# Tuning a minibinder against a Uma2 family endonuclease

The surface this binder covers on its target, a Uma2 family endonuclease, has three parts: an extended N-terminal segment, the short helix after it, and a neighbouring patch of strands. The 94-residue minibinder lays a strand along the first and rests its second helix across the other two.

Target sequence: MLQPKLIKLTVRSYMSIPEGDDKRYELIDGELILAPSPVTQHHRISRNLLRALDEFVEPQSLGELFYAPMDVVLSDHDVFQPDILFISNNRLHIIGDRNIQGAPDLVIEILSPSTETRDRDIKLEQYLRFGVREYWLIDPQERTLEVLKAGGHRVRDRAGLSRGDNGHVTHPRRHPGGG

Starting binder: RITPDVSGDLTPEGDGVWRLTLNHPVASDAEEARARRKFARVLDEFGAGLAIIAKEDGVVKAALLFRAPGSREFLRTQLRAVLITVRYILALPD

The two are predicted to dock like this:
Amino acid sequence: MLQPKLIKLTVRSYMSIPEGDDKRYELIDGELILAPSPVTQHHRISRNLLRALDEFVEPQSLGELFYAPMDVVLSDHDVFQPDILFISNNRLHIIGDRNIQGAPDLVIEILSPSTETRDRDIKLEQYLRFGVREYWLIDPQERTLEVLKAGGHRVRDRAGLSRGDNGHVTHPRRHPGGG
Amino acid sequence: RITPDVSGDLTPEGDGVWRLTLNHPVASDAEEARARRKFARVLDEFGAGLAIIAKEDGVVKAALLFRAPGSREFLRTQLRAVLITVRYILALPD
Repeated sequence: MLQPKLIKLTVRSYMSIPEGDDKRYELIDGELILAPSPVTQHHRISRNLLRALDEFVEPQSLGELFYAPMDVVLSDHDVFQPDILFISNNRLHIIGDRNIQGAPDLVIEILSPSTETRDRDIKLEQYLRFGVREYWLIDPQERTLEVLKAGGHRVRDRAGLSRGDNGHVTHPRRHPGGG
Repeated sequence: RITPDVSGDLTPEGDGVWRLTLNHPVASDAEEARARRKFARVLDEFGAGLAIIAKEDGVVKAALLFRAPGSREFLRTQLRAVLITVRYILALPD
């Protein structure tokens, strides 16, 4: 059966959504997707991880860290809001006044209980397709960290970062050697 | 109406998919050619969407399919985003 394909919404369409709405959206391969609201555990993991990363990044002046909500425009059909992102010094030009215009060097996503597998898989594909060099996926339920690098390198490790709730944050040797 | 010359009809397609049909009445071959060019721009702006541009009973038609499952509020959000873009493209000079 011949079926017409769905239209792909654009950045113009996405930016037309009123900011006063208490709902947040992402644009994933032209499809508008309602972003789940983070729960307190998600906030704690995000905060602890951001602090740990900044303790590594800032003393060496490696670049800039940002956290959600922050629109990252990857293409005319892709606007994502990663939980944490890092932009190295030689790519700071992608930082705009209101959003990021291009692929960060590192993107970190923290899974929520409501995250649909389809949406997660498509987001990963689009991040890598449009030039994100390294992608971290944190699963709070399984307590895992999965690291994927451009070129198909995958490293999975047990996540110790969420244990920093009592001040002990362990940085495994997952500092990107290439980047 | 979307513009003075273009109207839209919204119909469900099932599985959370909606069809927005754009209608442009035309009275001459020159008007038909212009309408078809404008609708082709709309289709091009939306990328992967395949809408058939056809003429029926003096009306040039194009269809835009988009997903808006769930609530009426989400449908309204999606439709607004689509219509803003459609209006912008249709207003561009030829």

All structures and binding effects described here come from a structure prediction model, not from experiments. Each trial applies one or more mutations to the best binder so far, called the reference, and is judged against it.

## Trial 1: p.Phe46Leu

Binder Phe46 sits in a loop, touching target Ile7 and Leu9 and sharing a backbone hydrogen bond with Lys8. With leucine, predicted affinity holds level, and the reference stays. Leu46 gives up Leu9 but keeps the other contacts, which suggests the aromatic ring is dispensable.

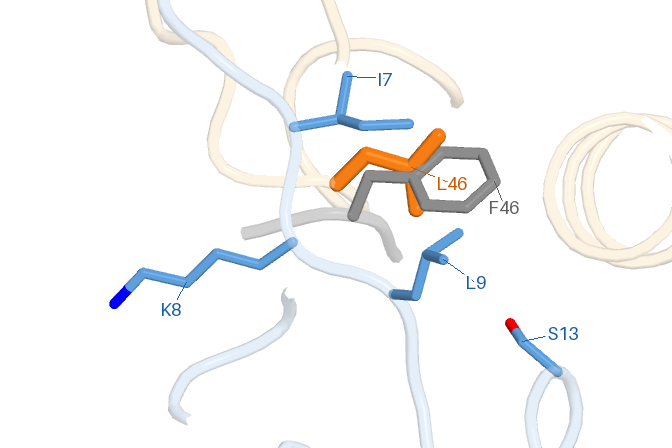
The p.Phe46Leu site, with the old side chain in gray, the new one in orange, and target Ile7, Lys8, Leu9 and Ser13 in blue. In every panel, a dashed line is a polar contact in that particular model; the text goes by what most predictions agree on, which may be fewer bonds.

## Trial 2: p.Asp5Pro/p.Gly49Asp/p.Tyr88Arg

Binder loop residues Asp5 and Gly49 have no regular partner, while Tyr88, in the second helix, leans on target Arg12. Computed binding is essentially unchanged, so none of the mutations is kept. Pro5 stays clear of the target and Asp49 grazes its Leu2. Arg88 still lies against Arg12, and the like charges seem tolerable in this combination.

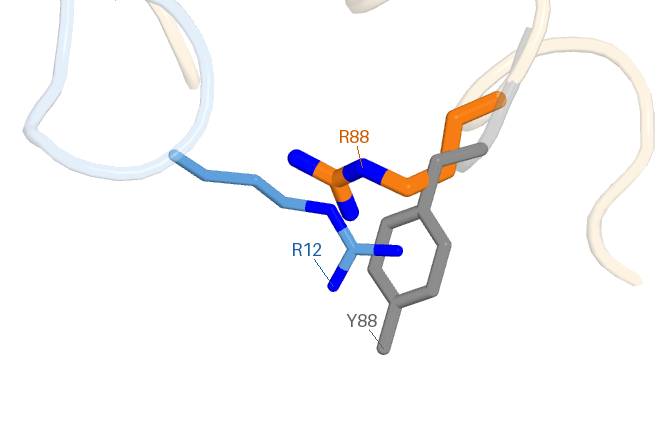
Mutation p.Tyr88Arg beside target Arg12.

## Trial 3: p.Gln78Gly/p.Ala81Val/p.Tyr88Ile

Along the binder's second helix, Gln78 meets target Leu32, Ala81 meets Ser13, and Tyr88 meets Arg12. Predicted affinity falls steeply, and the set is dropped. The binder cannot be placed reliably, so its new contacts are unknown. Glycine may loosen the helix, or valine may crowd Ser13, but no single mutation can be blamed.

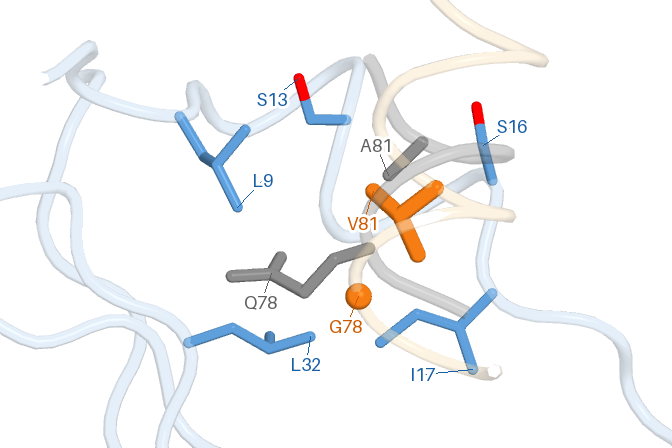
Mutations p.Ala81Val and p.Gln78Gly with target Leu9, Ser13, Ser16, Ile17 and Leu32.

## Trial 4: p.Phe66Val/p.Arg67Trp/p.Arg80Trp

In the binder's fourth strand, Phe66 touches target Ile7 and Arg67 forms a salt bridge with Glu31. Arg80, in the second helix, rests on target Pro18. Computed binding goes down sharply, leaving the reference in place. No trustworthy arrangement emerges, though a lost charge pair and two bulky new rings are plausible costs.

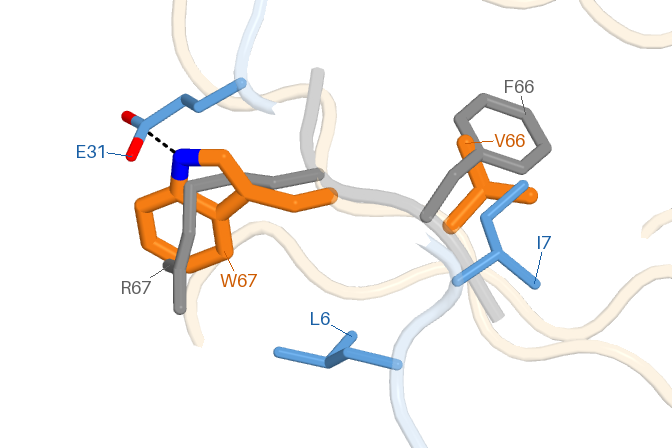
Mutations p.Arg67Trp and p.Phe66Val with target Leu6, Ile7 and Glu31.

## Trial 5: p.Phe46Trp

Binder Phe46, lying against target Ile7 and Leu9, receives a larger ring. Predicted affinity decreases, and phenylalanine stays. The modelled complex is too uncertain to read contacts from. Since leucine is tolerated, tryptophan may simply be too big.

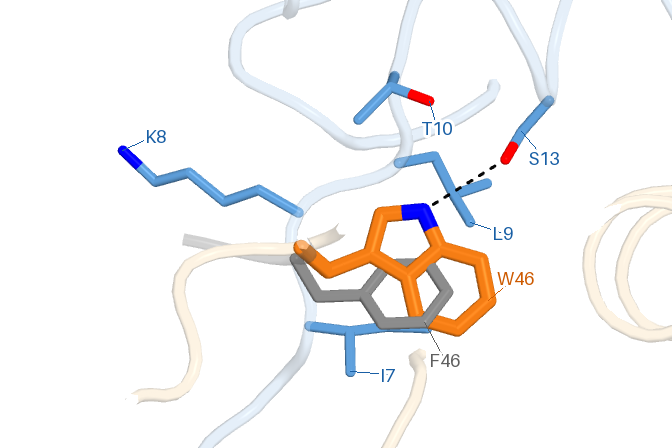
Mutation p.Phe46Trp near target Ile7 through Thr10 and Ser13.

## Trial 6: p.Leu50Gly

Leu50 lies in a binder loop and makes no lasting contact with the target. Computed binding goes up, and this variant becomes the reference.

Gly50 only brushes target Lys5, but other contacts change. Binder Leu65 gains a backbone hydrogen bond with Lys5, Arg19 reaches target Pro4, and Ile52 reaches target Gln3, while Val17 leaves target Leu6. Glycine's flexibility may let the target's N-terminal segment settle closer.

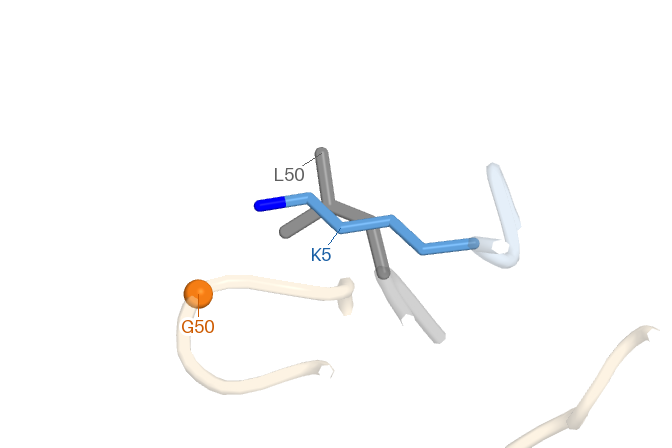
Mutation p.Leu50Gly near target Lys5, with the old binder laid onto the new pose.

## Trial 7: p.Thr77Glu

Thr77, in the binder's second helix, nestles against target Ile17 and Tyr25. Predicted affinity falls, so glutamate is rejected.

Glu77 forms a salt bridge with target Lys23 and a hydrogen bond to Tyr25, but it loses Ile17 and approaches the negative Asp21. Binder Phe74 and Arg80 also lose their packing against target Tyr25 and Pro18, respectively. The new polar contacts, including one between Arg80 and Asp21, apparently fail to repay the lost nonpolar fit.

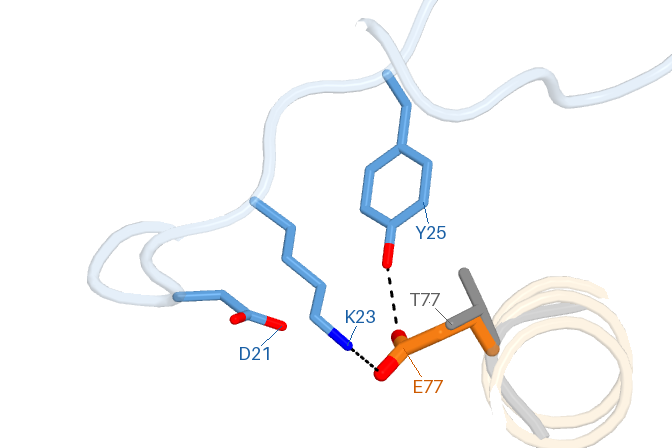
Mutation p.Thr77Glu with target Asp21, Lys23 and Tyr25, the old binder overlaid on the new pose.

## Trial 8: p.Gln78Thr

Next along the helix, binder Gln78 lies against target Leu32. Predicted affinity increases, and Thr78 joins Gly50 in the reference.

Threonine makes only light contact with target Leu9 and Leu32, but binder Val82 now reaches Leu9. A compact side chain may suit this nonpolar patch better than a long amide. The contacts that binder Arg19, Ile52 and Leu65 gained in trial 6 disappear, so they seem inessential.

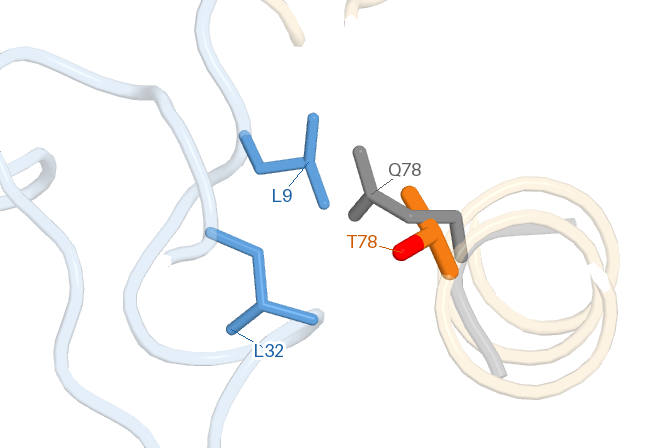
Mutation p.Gln78Thr with target Leu9 and Leu32.

## Trial 9: p.Ile52Val/p.Thr85Tyr/p.Tyr88Trp

Binder loop residue Ile52 currently has no stable partner. In the second helix, Thr85 hydrogen-bonds to target Ser13 and Tyr88 touches Arg12. Computed binding goes down by a wide margin, and the reference stands.

Val52 touches target Leu2, and both new rings lie against Arg12. Position 85 loses its hydrogen bond, and binder Glu45 loses a salt bridge with Arg12. Trading a small polar group for aromatic bulk may be the problem, although the mutations are not tested separately.

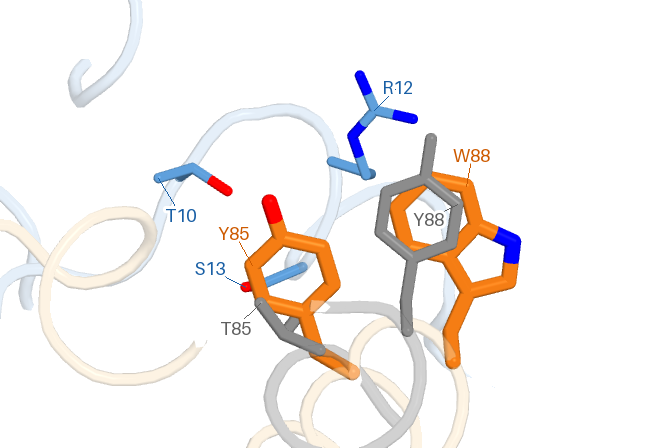
Mutations p.Thr85Tyr and p.Tyr88Trp with target Thr10, Arg12 and Ser13.

## Trial 10: p.Ile52Ala

Binder Ile52, still without a regular contact, is now shortened on its own. Predicted affinity barely moves, and isoleucine is retained. Binder Ala52 and Arg19 both touch target Pro4. The bridge from binder Glu45 to target Arg12 vanishes here too, so its loss alone is unlikely to explain trial 9.

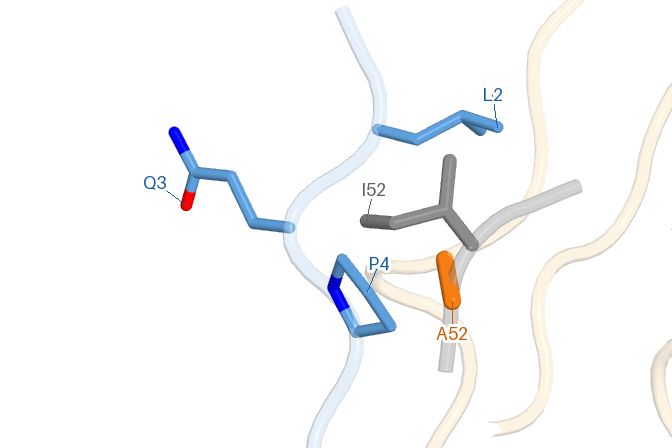
Mutation p.Ile52Ala with target Leu2, Gln3 and Pro4.

## Trial 11: p.Phe46Trp

This mutation returns in a binder carrying Gly50 and Thr78, where Phe46 contacts target Ile7, Lys8 and Leu9. The result is a large decrease in predicted affinity, and the variant is discarded. Trp46 packs only against Ile7. It hydrogen-bonds to the Lys8 backbone, but the original bond between the two backbones is gone, perhaps because the bulky ring displaces the loop.

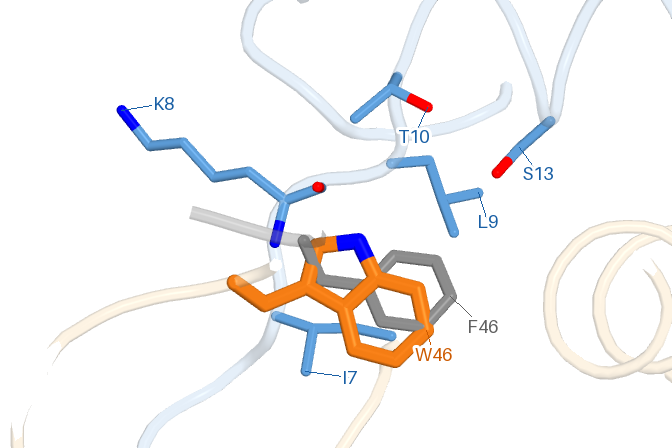
Mutation p.Phe46Trp alongside target Ile7, Lys8, Leu9, Thr10 and Ser13.

## Trial 12: p.Phe46Asp/p.Ile52Ala/p.Thr85Asp

Binder Phe46 covers target Ile7 through Leu9, Ile52 lacks a consistent partner, and Thr85 hydrogen-bonds to target Ser13. Predicted affinity rises greatly, and all three mutations enter the reference.

The binder shifts on the target. Asp46 makes no persistent contact, and Ala52 just skims target Leu2 and Gln3. Asp85, however, forms a salt bridge with target Arg12 and hydrogen bonds to Ser13 and to both the side chain and backbone of Thr10. A carboxylate probably suits this spot because the start of a helix offers free hydrogen bond donors, here beside a positive charge. Elsewhere, binder Leu43 engages target Lys5, while Phe66 leaves target Ile7. This trial alone cannot divide the credit.

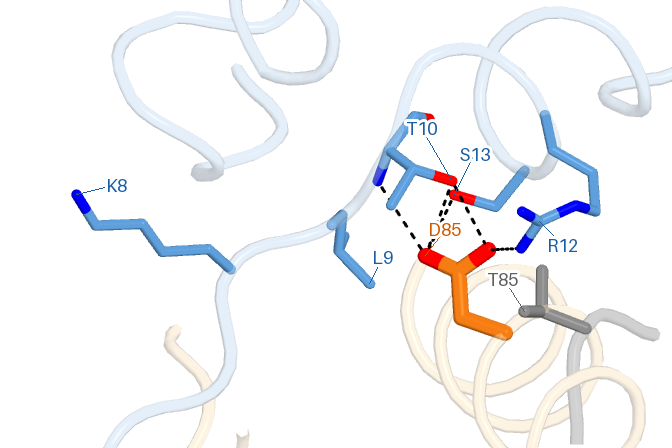
Mutation p.Thr85Asp with target Lys8, Leu9, Thr10, Arg12 and Ser13.

## Trial 13: p.Ala52His

Binder Ala52 sits at the fringe of target Leu2 and Gln3. With histidine, computed binding stays about the same, so alanine remains. His52 lies against target Gln3 and Lys5 and hydrogen-bonds to the Gln3 backbone. Extra contacts with a probably mobile chain end may be worth little.

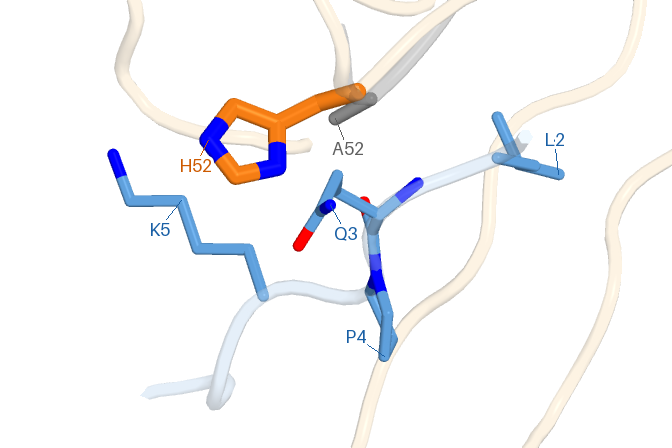
Mutation p.Ala52His with target Leu2 through Lys5.

## Trial 14: p.Arg19Val

Arg19, in the binder's second strand, rests on target Pro4. There is no appreciable change in predicted affinity, and the reference is kept. Val19 still touches Pro4, while binder Leu64 loses target Ile7. The proline contact appears not to need a charge.

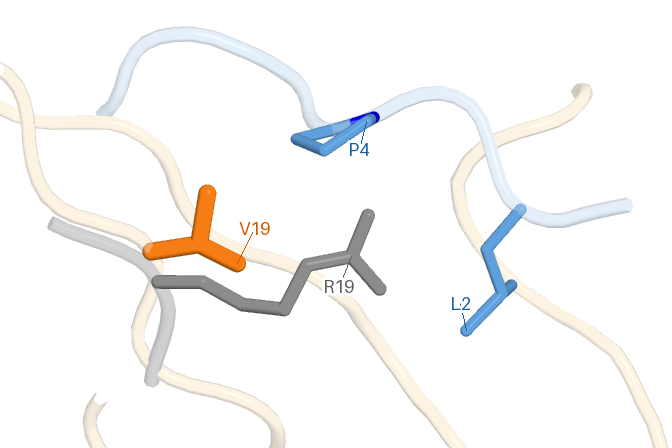
Mutation p.Arg19Val near target Leu2 and Pro4.

## Trial 15: p.Asp85Thr

Binder Asp85, which engages target Thr10, Arg12 and Ser13, reverts to threonine. Computed binding goes down, and aspartate stays. Thr85 keeps only the hydrogen bond to Ser13. Because nothing else is mutated, this shows that Asp85 contributes to the predicted gain in trial 12, though it may not account for all of it.

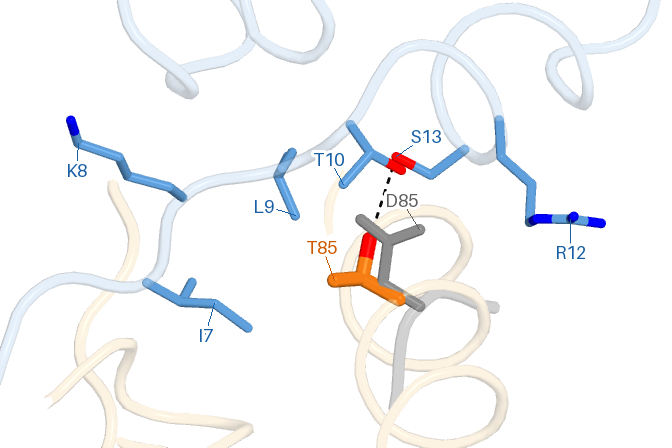
Mutation p.Asp85Thr with target Ile7 through Thr10, Arg12 and Ser13.

## The resulting design

The best design overall comes from trial 12 and carries p.Phe46Asp/p.Leu50Gly/p.Ile52Ala/p.Gln78Thr/p.Thr85Asp. Its predicted affinity is far above that of the start, and its interface is modelled with confidence.

Final binder: RITPDVSGDLTPEGDGVWRLTLNHPVASDAEEARARRKFARVLDEDGAGGAAIAKEDGVVKAALLFRAPGSREFLRTTLRAVLIDVRYILALPD

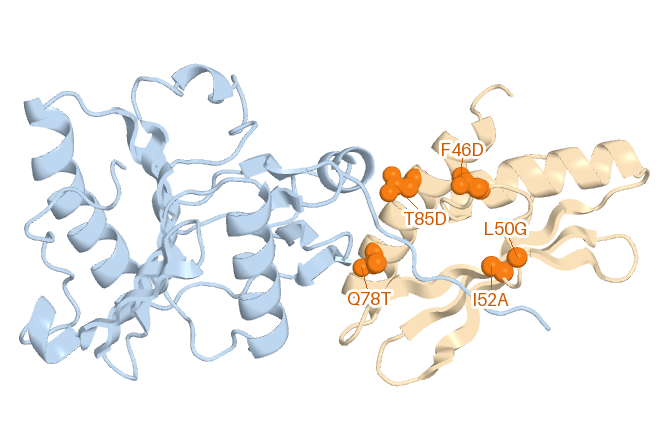
The whole final complex, with the target in pale blue, the binder in pale orange and side chains that differ from the start as orange spheres.

## What this target wants from a binder

The predictions favor a strand paired with the target's N-terminal segment, where binder Ala63 and Leu65 make backbone hydrogen bonds to Lys5, and Leu65 also to Ile7. Nonpolar packing adds to this, with binder Val82 on target Ile7 and Leu9, and Phe74 on target Tyr25, Leu32 and Ile33. Binder Arg67 pairs with target Glu31. These roles rest on modelled contacts, as none of these positions is mutated alone.

Single mutations give firmer guidance. They favor aspartate at binder position 85, facing target Thr10, Arg12 and Ser13. They also favor compact threonines over glutamate at 77 and glutamine at 78, and glycine over leucine in the loop at 50. Positions 19 and 52 are permissive, and 46 needs no aromatic ring.

The predictions argue against tryptophan at 46 and against sacrificing packing for a charge at 77. More tentatively, since the evidence comes from combined mutations, they disfavor glycine within the second helix and added aromatic bulk facing target Arg12.